# Fitting an antibody to a charged, partly oily Alba-like surface

This site posed a mixed chemical problem: an antibody had to cover exposed aromatic and aliphatic side chains while accommodating the lysines, arginines and glutamines around them. The target was a DNA/RNA-binding Alba-like domain-containing protein from Euplotidae. Every structure and outcome here was computed, not measured.

Target sequence: MEGGEQHPSENLIRVSLKRNWTFYTFLAKKLLHDHEVVELHALDTAIANAVEAAECLIHNGYATLEKMHTDSVEMKRNHGGTIAKAKIFIHLKRTKDFQAIYDSYEKERNERLQSQGIEQEA

Starting antibody Fv: VH: EVQLVESGGGLVQPGGSLRLSCAASGFTLSGRYMHWVRQAPGKGLEWVASISTNRGITSYADSVKGRFTISADTSKNTAYLQMNSLRAEDTAVYYCARNFGDGGDGIGYFLYWGQGTLVTVSS VL: DIQMTQSPSSLSASVGDRVTITCRASQSTLDFLAWYQQKPGKAPKLLIYSADKLVSGVPSRFSGSRSGTDFTLTISSLQPEDFATYYCQQQGIEPPSVTFGQGTKVEIK

Predicted complex (target, then binder):
Amino acid sequence: MEGGEQHPSENLIRVSLKRNWTFYTFLAKKLLHDHEVVELHALDTAIANAVEAAECLIHNGYATLEKMHTDSVEMKRNHGGTIAKAKIFIHLKRTKDFQAIYDSYEKERNERLQSQGIEQEA
Amino acid sequence: EVQLVESGGGLVQPGGSLRLSCAASGFTLSGRYMHWVRQAPGKGLEWVASISTNRGITSYADSVKGRFTISADTSKNTAYLQMNSLRAEDTAVYYCARNFGDGGDGIGYFLYWGQGTLVTVSS
Amino acid sequence: DIQMTQSPSSLSASVGDRVTITCRASQSTLDFLAWYQQKPGKAPKLLIYSADKLVSGVPSRFSGSRSGTDFTLTISSLQPEDFATYYCQQQGIEPPSVTFGQGTKVEIK
């Protein structure tokens, strides 16, 4: 078994299909603010989410790809036996420009969100 | 103007089923997260379920897993909560809610709420 | 699951008082925390998102802050319309989940 429950608040993100890949991009930005390196881990069908999040972060200048590797891990089935699943490990290192890009992003995001709140006043 | 209107509440016996609806207007459900939050009489707020409408990704509170199903019909601009195997502790006002923002980051800050629909589970 | 400890459960205050309500998360959740106000018979109203960001149109007497896993809602000068119940709300990252504090009822002294 790959171990018990893990807390996603450290510099490790376990990417799943339970959220859109855009969530993992957002989460990675928050963790890169506090950590020089952030890891994205994903199993099987969730690998596409991890790759898409990583590519978005790299393309927009938040991070560089430090390393990436794959493995085949055995997982316990619900009713006995095991199944092998592909796993990806993506290590992203924040860029020198991270803080400037992040601050600009946060400012623009908050301005968009504030415009929605104005309509609530009426 | 964004509005959410819940319907389908009522009195039901333990073990029974009920389907709640949340009709949305002023925005389209497509591309949004929709949520159900309940409040038992005199008690606090309890999140129940969420759905991402563009991929059908759902999540549930442990207290309702296996009994409740959230769904959405974007053609009717309506979200649903199917409640099965109802228990007395499911008695509550049920609110539907929409995320603050467009939901792209998936963070559940609930800016828009309906007025709620009462579900009473009693023999 | 993340446990949220909200305190106090109730308080009495006079118009003009400074009011402070706290929430403590059982584990780190970054700044994924919101504060809501709820009046009897009404749906909750979002006041603060991302721990310290004020929703547009919410009076500036409301503010939020974070220190580690401790989050605070402050009303700098309580007004008659601020008598309500307040909830903090935290978002779990994996698996996805939402947890509300137990609530704090603010009453007129």
């Amino acid at each position: 078994m790959e171990g018990g429950e893990q807390h996603p608040s450290e510099n490790l993100i376990r990417v799943s299909l339970k959220r859109n890949w855009t969530f993992y991009t957002f989460l990675a930005k928050k963790l890169l603010h506090d950590h020089e390196v952030v890891e994205l881990h994903a199993l099987d069908t969730a690998i596409a989410n991890a790759v898409e999040a990583a590519e978005c972060l790299i393309h927009n200048g938040y991070a560089t790809l430090e390393k990436m590797h794959t493995d085949s891990v055995e997982m316990k089935r619900n009713h006995g036996g095991t199944i092998a699943k592909a796993k990806i490990f993506i290590h992203l290192k924040r860029t020198k420009d991270f803080q400037a890009i992040y601050d600009s992003y946060e400012k623009e995001r908050n301005e968009r969100l504030q415009s929605q709140g104005i309509e609530q006043e009426a | 103007e964004v509005q959410l209107v819940e319907s389908g509440g009522g009195l039901v016996q333990p073990g029974g089923s009920l389907r709640l609806s949340c009709a949305a207007s002023g925005f389209t459900l497509s591309g949004r997260y929709m949520h159900w939050v309940r409040q038992a009489p005199g008690k606090g707020l309890e999140w129940v379920a969420s759905i991402s409408t563009n991929r059908g990704i759902t999540s549930y509170a442990d207290s309702v897993k296996g009994r409740f199903t959230i769904s959405a019909d974007t053609s009717k601009n309506t979200a649903y909560l199917q409640m099965n195997s109802l228990r007395a502790e499911d008695t509550a006002v049920y609110y539907c809610a929409r995320n603050f923002g467009d939901g792209g980051d998936g963070i559940g800050y609930f800016l828009y709420w309906g007025q709620g629909t009462l579900v009473t589970v009693s023999s | 699951d993340i446990q949220m400890t909200q305190s106090p459960s109730s308080l009495s205050a006079s118009v003009g008082d400074r009011v402070t309500i706290t929430c403590r998360a059982s584990q780190s959740t970054l700044d994924f925390l919101a504060w809501y106000q709820q009046k009897p018979g009404k749906a909750p109203k979002l006041l603060i998102y991302s721990a310290d960001k004020l929703v547009s149109g919410v009076p500036s007497r409301f503010s939020g802050s974070r220190s580690g896993t401790d989050f605070t809602l402050t009303i700098s000068s309580l007004q008659p319309e601020d008598f309500a119940t307040y909830y903090c709300q935290q978002q779990g990252i994996e698996p996805p989940s939402v947890t509300f504090g137990q609530g704090t009822k603010v009453e007129i002294k």

Numbering is sequential along each chain. Antibody residues are marked heavy-chain or light-chain, and contact partners belong to the target.

## Candidate 1

The variant with heavy-chain glycine 106 to lysine, light-chain tyrosine 49 to tryptophan and light-chain serine 56 to alanine looked like a far worse predicted binder than the start. Light-chain Tyr49 had hydrogen-bonded to target Asn110 and Gln114, and light-chain Ser56 had also held Gln114. The lysine added positive charge near target Arg19, but no reliable complex emerged to show which swap mattered. The start remained the working design.

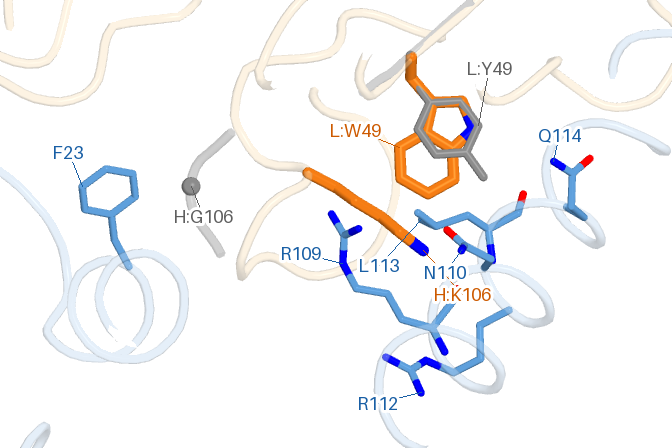
Light-chain tyrosine 49 to tryptophan and heavy-chain glycine 106 to lysine are overlaid on the earlier pose (old side chains gray, new orange) near target Phe23, Asn110 and Gln114 (blue). The close-ups each come from a single predicted structure, whose polar contacts are dashed; the text follows the consensus of the predictions, so the two can differ.

## Candidate 2

Swapping heavy-chain isoleucine 57 to glycine and light-chain leucine 30 to glycine was predicted to be a major setback. The isoleucine had rested against target Lys18, Arg19 and Asn20, and the leucine against target Leu31. The variant could not be placed with confidence. Glycine removes packing surface and loosens loops, and either effect may have contributed.

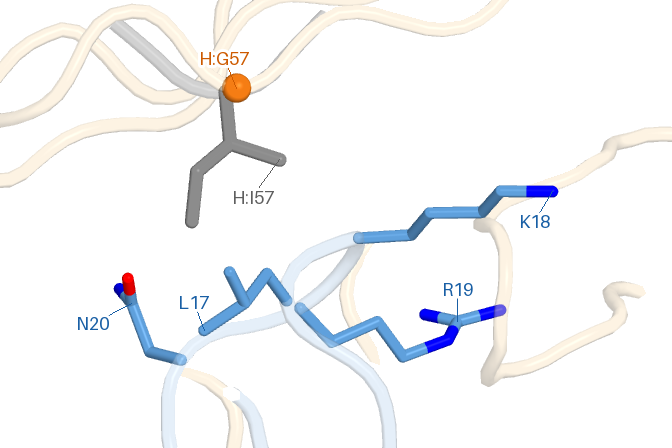
Heavy-chain isoleucine 57 to glycine is overlaid on the earlier pose beside target Lys18, Arg19 and Asn20.

## Candidate 3

The changes were heavy-chain isoleucine 57 to tryptophan, heavy-chain glycine 106 to tyrosine and light-chain phenylalanine 32 to tryptophan, and the modelled hold was far looser. Light-chain Phe32 had nestled among target Phe26, Leu27 and Lys30, while both heavy-chain positions lay by target Arg19. Every swap added bulk, so crowding was plausible, though there was no dependable pose to check.

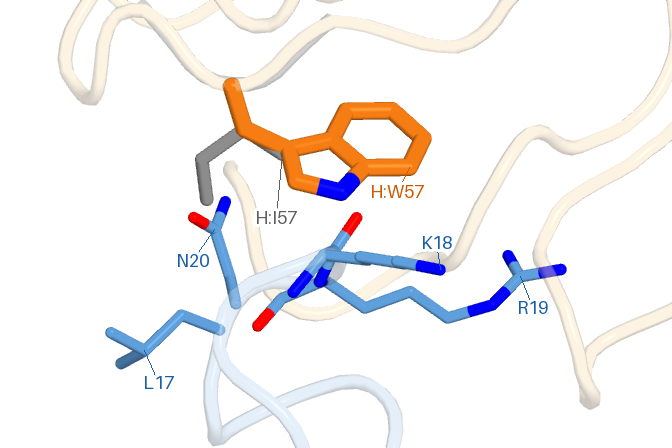
Heavy-chain isoleucine 57 to tryptophan is superimposed on the earlier pose near target Lys18, Arg19 and Asn20.

## Candidate 4

With heavy-chain tyrosine 112 to phenylalanine, light-chain tyrosine 49 to phenylalanine and light-chain serine 56 to aspartate, the variant was a weaker predicted binder. Lacking the hydroxyl, light-chain Phe49 lost the hydrogen bonds to target Asn110 and Gln114. Light-chain Asp56 kept its backbone bond to Gln114 but left target Gly117. These losses apparently outweighed new packing between heavy-chain Phe112 and target Gln120.

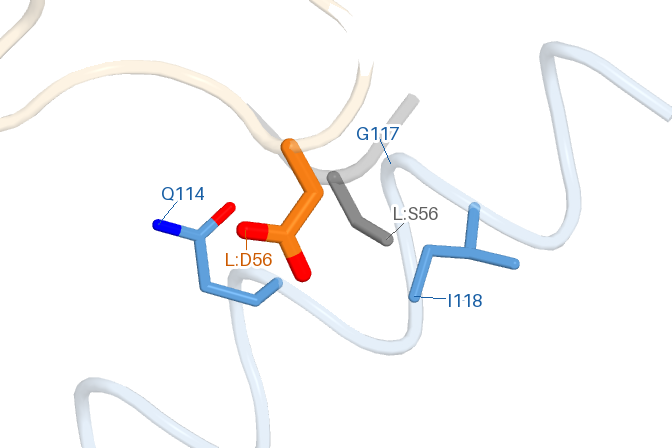
Light-chain serine 56 to aspartate is shown with target Gln114, Gly117 and Ile118.

## Candidate 5

Predicted binding after light-chain isoleucine 93 to threonine was much weaker. The isoleucine had covered target Pro8, Phe23 and Leu27 while its backbone bonded to Arg19. Threonine keeps the branching but is shorter and polar, so it probably suited this oily patch poorly. No convincing bound arrangement remained.

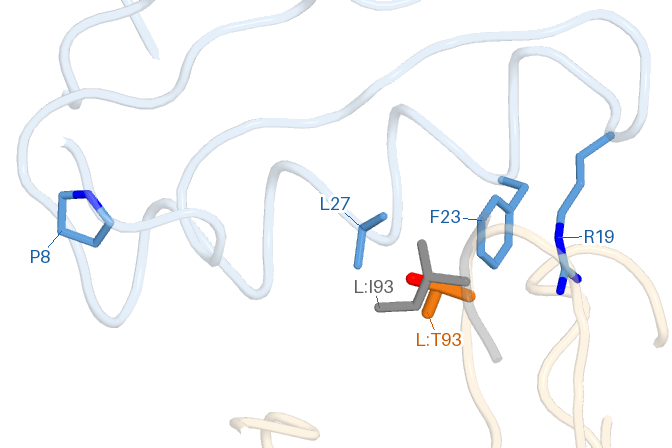
Light-chain isoleucine 93 to threonine appears among target Pro8, Arg19, Phe23 and Leu27.

## Candidate 6

The heavy-chain phenylalanine 100 to leucine variant looked like a far better binder in the prediction and became the working design. Both side chains lay against target Leu113 and Gln116, so the contacts alone did not explain the gain. Perhaps the smaller, more flexible leucine fitted this helix more comfortably than a flat ring.

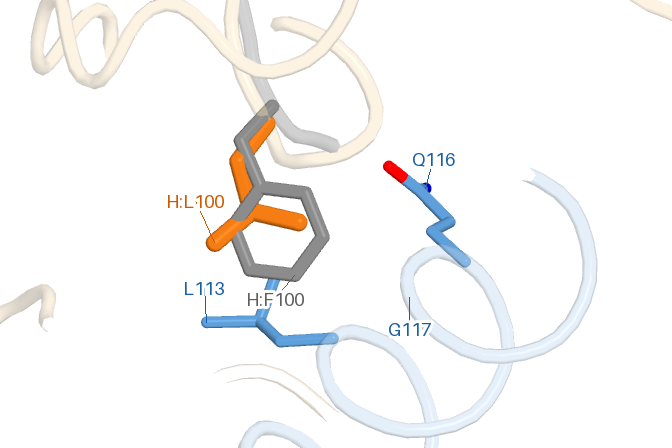
Heavy-chain phenylalanine 100 to leucine is shown beside target Leu113, Gln116 and Gly117.

## Candidate 7

Heavy-chain aspartate 105 to glutamate was a predicted setback. The longer acid stayed against target Phe26 and reached target Tyr105 with a hydrogen bond, but gave up the salt bridge to Arg109. Heavy-chain Arg98 and Gly101 also lost bonds to target Gln116. In this background, the extra methylene seemed to unsettle the loop's polar contacts.

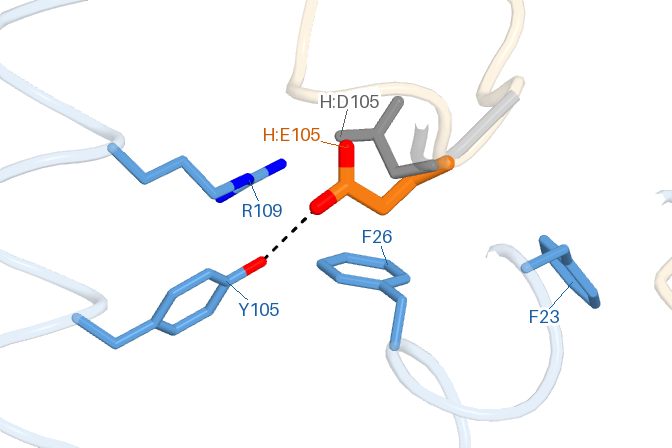
Heavy-chain aspartate 105 to glutamate appears with target Phe26, Tyr105 and Arg109.

## Candidate 8

Heavy-chain aspartate 105 to glutamate came paired with light-chain glutamate 94 to serine, and the computed hold was much looser. Light-chain Glu94 had hydrogen-bonded to target Ser16 and Tyr24, which serine might not reach. Losing those along with the heavy-chain bridge to target Arg109 could explain the drop, but the bound geometry was uncertain.

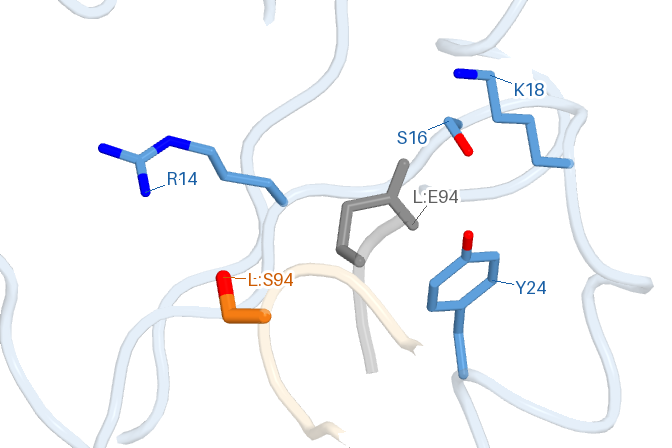
Light-chain glutamate 94 to serine is overlaid on the earlier pose near target Ser16, Lys18 and Tyr24.

## Candidate 9

With light-chain phenylalanine 32 to aspartate and light-chain serine 56 to asparagine, the variant was expected to bind far more weakly. A small acid replaced the ring covering target Phe26 and Leu27, where burying a charge would probably be costly. Asparagine added bulk where serine had fitted against target Gln114, Gly117 and Ile118. Neither explanation could be checked against a trustworthy structure.

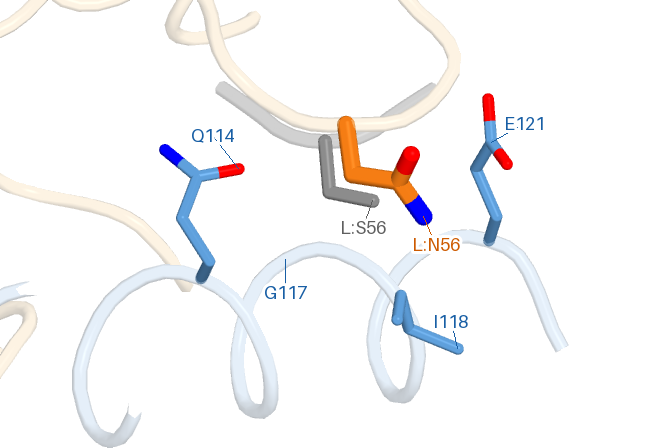
Light-chain serine 56 to asparagine is superimposed on the earlier pose by target Gln114, Gly117 and Ile118.

## Candidate 10

Modelled binding after heavy-chain arginine 32 to tyrosine and light-chain glutamine 91 to glutamate was stronger, and both swaps were carried forward. The glutamine had only grazed target Arg19, whereas the similarly shaped glutamate formed a salt bridge with it. Light-chain Phe32 also gained target Phe23, which heavy-chain Ile107 released. Heavy-chain position 32 made no lasting contact either way. The bridge was an appealing explanation, but neither swap was tested alone.

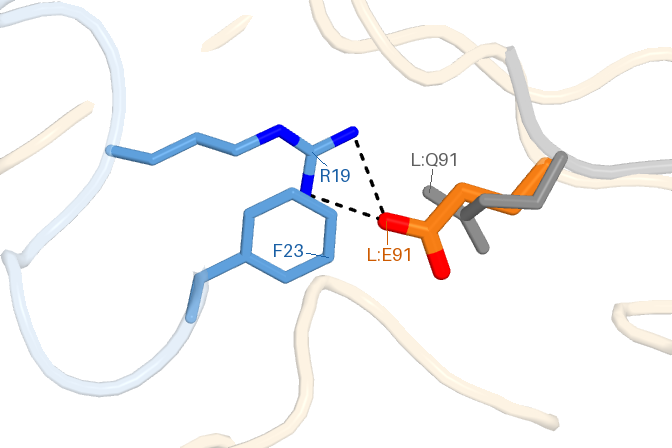
Light-chain glutamine 91 to glutamate is shown with target Arg19 and Phe23.

## Candidate 11

The variant with heavy-chain isoleucine 57 to leucine and light-chain glutamate 94 to aspartate looked neither better nor worse in the prediction, and was not kept. Leucine preserved the packing against target Arg19 and Asn20. The shorter acid lost the bond to target Ser16 and merely brushed Lys18, suggesting that this bond was dispensable here.

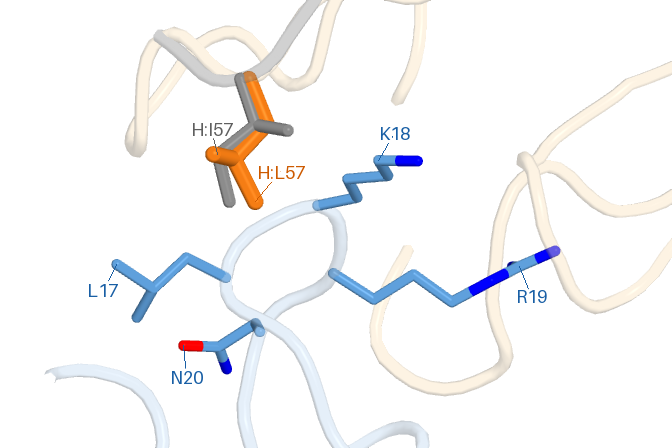
Heavy-chain isoleucine 57 to leucine appears beside target Lys18, Arg19 and Asn20.

## Candidate 12

Light-chain tyrosine 49 to serine was computed to be a step backward. Tyrosine had laid its ring on target Leu113 and bonded to Asn110 and Gln114. Serine hardly reached Leu113 and made neither bond, so a hydroxyl apparently needed the ring to position it. A new salt bridge from heavy-chain Asp102 to target Arg109 did not compensate.

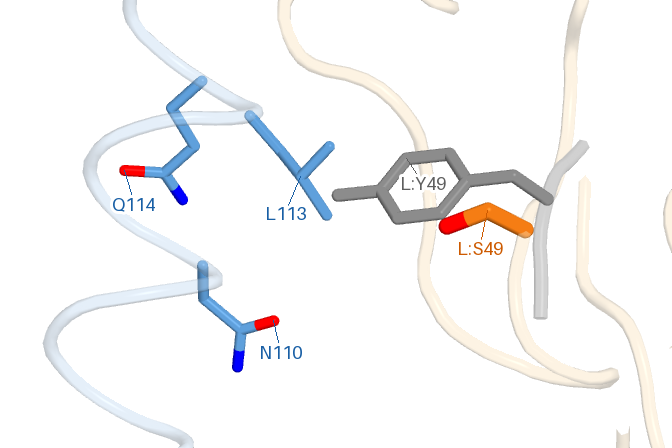
Light-chain tyrosine 49 to serine is shown with target Asn110, Leu113 and Gln114.

## Candidate 13

The swaps were heavy-chain aspartate 105 to glutamate, heavy-chain tyrosine 109 to phenylalanine and light-chain valine 55 to leucine, and the predicted hold was tighter. All three entered the working design.

This time heavy-chain Glu105 bridged both target Arg109 and Arg112 while bonding to target Tyr105. Heavy-chain position 109 still had no consistent contact, and light-chain Leu55 kept target Gly117 but left Ile118. Heavy-chain Tyr112 gained contacts with target Glu119 and Gln120. Since glutamate alone had hurt in candidate 7, its fit probably depended on the accompanying swaps or those inherited from candidate 10.

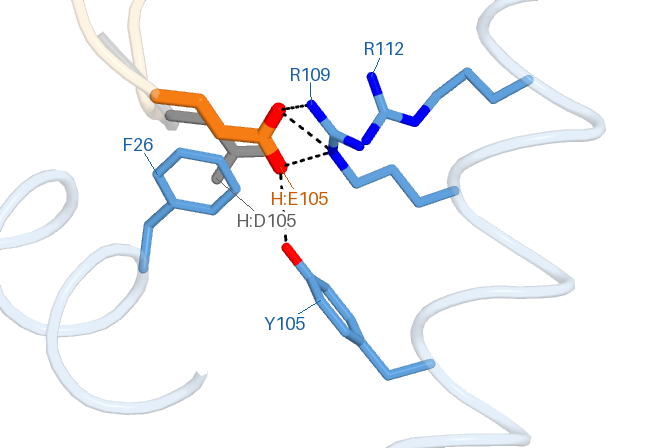
Heavy-chain aspartate 105 to glutamate appears among target Phe26, Tyr105, Arg109 and Arg112.

## Candidate 14

With heavy-chain isoleucine 107 to proline, light-chain lysine 53 to threonine and light-chain glutamate 94 to isoleucine, the variant was a much weaker predicted binder. Light-chain position 94 traded a salt bridge with target Lys18 for packing against Tyr24, while the threonine remained peripheral. The proline met target Phe26 but may have distorted its loop: heavy-chain Gly104 lost its backbone bond to target Phe23, and heavy-chain Glu105 lost target Arg109.

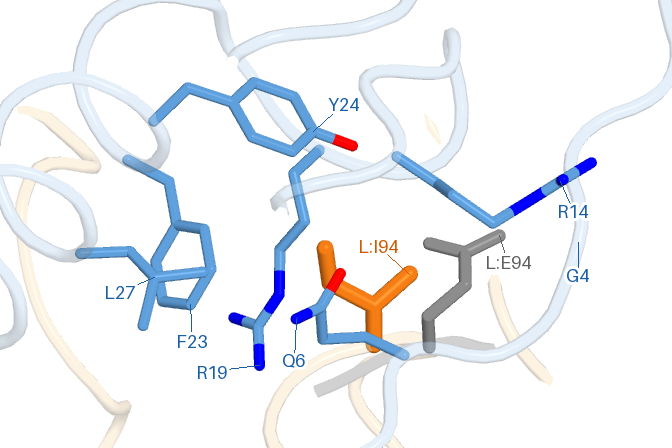
Light-chain glutamate 94 to isoleucine is shown near target Arg14, Arg19 and Tyr24.

## Candidate 15

Computed binding after heavy-chain glycine 106 to tyrosine, heavy-chain leucine 111 to valine and light-chain isoleucine 93 to leucine was far weaker. The tyrosine reached target Phe26, but the shorter valine lost target Gln116. Light-chain Leu93 kept target Phe23 and Arg19 while losing Pro8 and Leu27, hinting that shape mattered as well as oiliness. Heavy-chain Ile57 also slipped off target Arg19 and Asn20, and no single swap could be blamed.

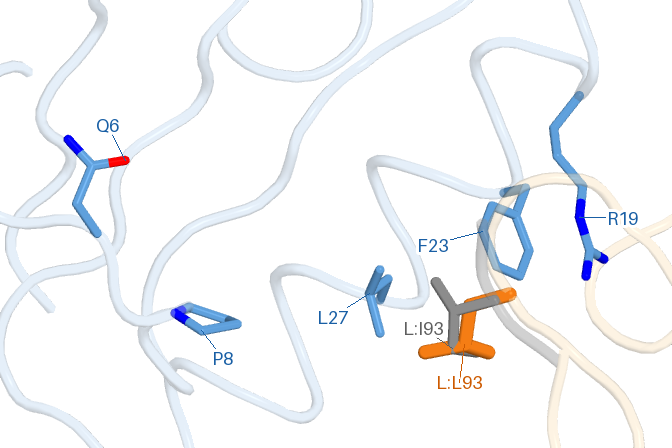
Light-chain isoleucine 93 to leucine appears with target Pro8, Arg19, Phe23 and Leu27.

## Candidate 16

The variant with light-chain phenylalanine 32 to lysine and light-chain glycine 92 to serine looked like a far worse predicted binder. The ring had covered target Phe23, Phe26, Leu27 and Lys30, an unwelcoming setting for another positive charge. Serine may also have disturbed the glycine's backbone bond to target Arg19. Without a credible pose, both remained inferences.

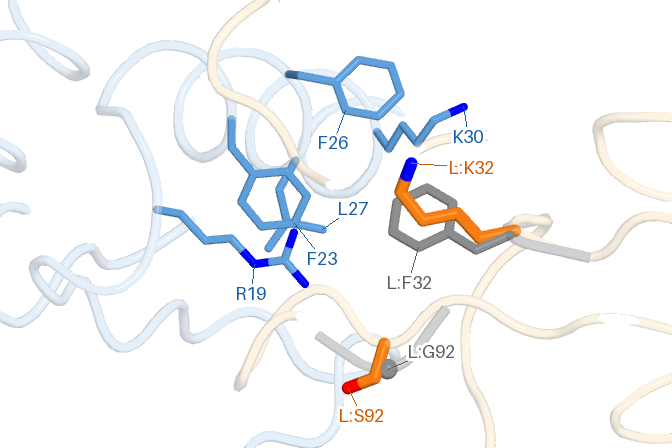
Light-chain phenylalanine 32 to lysine and glycine 92 to serine are overlaid on the earlier pose near target Arg19, Phe23, Phe26 and Lys30.

## What this target wanted

Candidate 13 was the best overall, with far better predicted binding than the start. It carried heavy-chain Tyr32, Leu100, Glu105 and Phe109, plus light-chain Leu55 and Glu91.

Final sequence: VH: EVQLVESGGGLVQPGGSLRLSCAASGFTLSGYYMHWVRQAPGKGLEWVASISTNRGITSYADSVKGRFTISADTSKNTAYLQMNSLRAEDTAVYYCARNLGDGGEGIGFFLYWGQGTLVTVSS VL: DIQMTQSPSSLSASVGDRVTITCRASQSTLDFLAWYQQKPGKAPKLLIYSADKLLSGVPSRFSGSRSGTDFTLTISSLQPEDFATYYCQQEGIEPPSVTFGQGTKVEIK

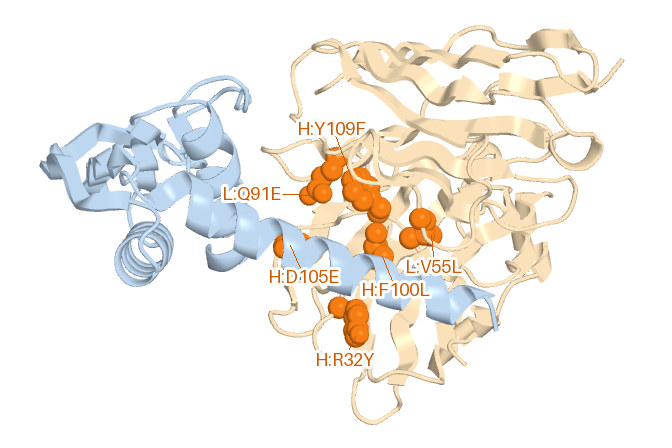
The final complex shows the target in pale blue, the antibody in pale orange and the side chains changed from the start as orange spheres.

The predictions favored a fitted hydrophobic center, with light-chain Phe32 and Ile93 covering the patch around target Phe23 and Leu27. Around it they favored acids facing basic residues: light-chain Glu91 at target Arg19, light-chain Glu94 at target Lys18 and, in a suitable background, heavy-chain Glu105 at target Arg109 and Arg112. Along the helix bearing target Leu113 and Gln114, they preferred leucine over phenylalanine at heavy-chain 100 and a tyrosine's ring and hydroxyl at light-chain 49.

They disfavored polar or charged replacements in the oily center and swaps that broke the heavy-chain 105 bridge to target Arg109. Candidates that enlarged heavy-chain Gly106 or replaced light-chain Ser56 also fared poorly, although those swaps were never tested alone.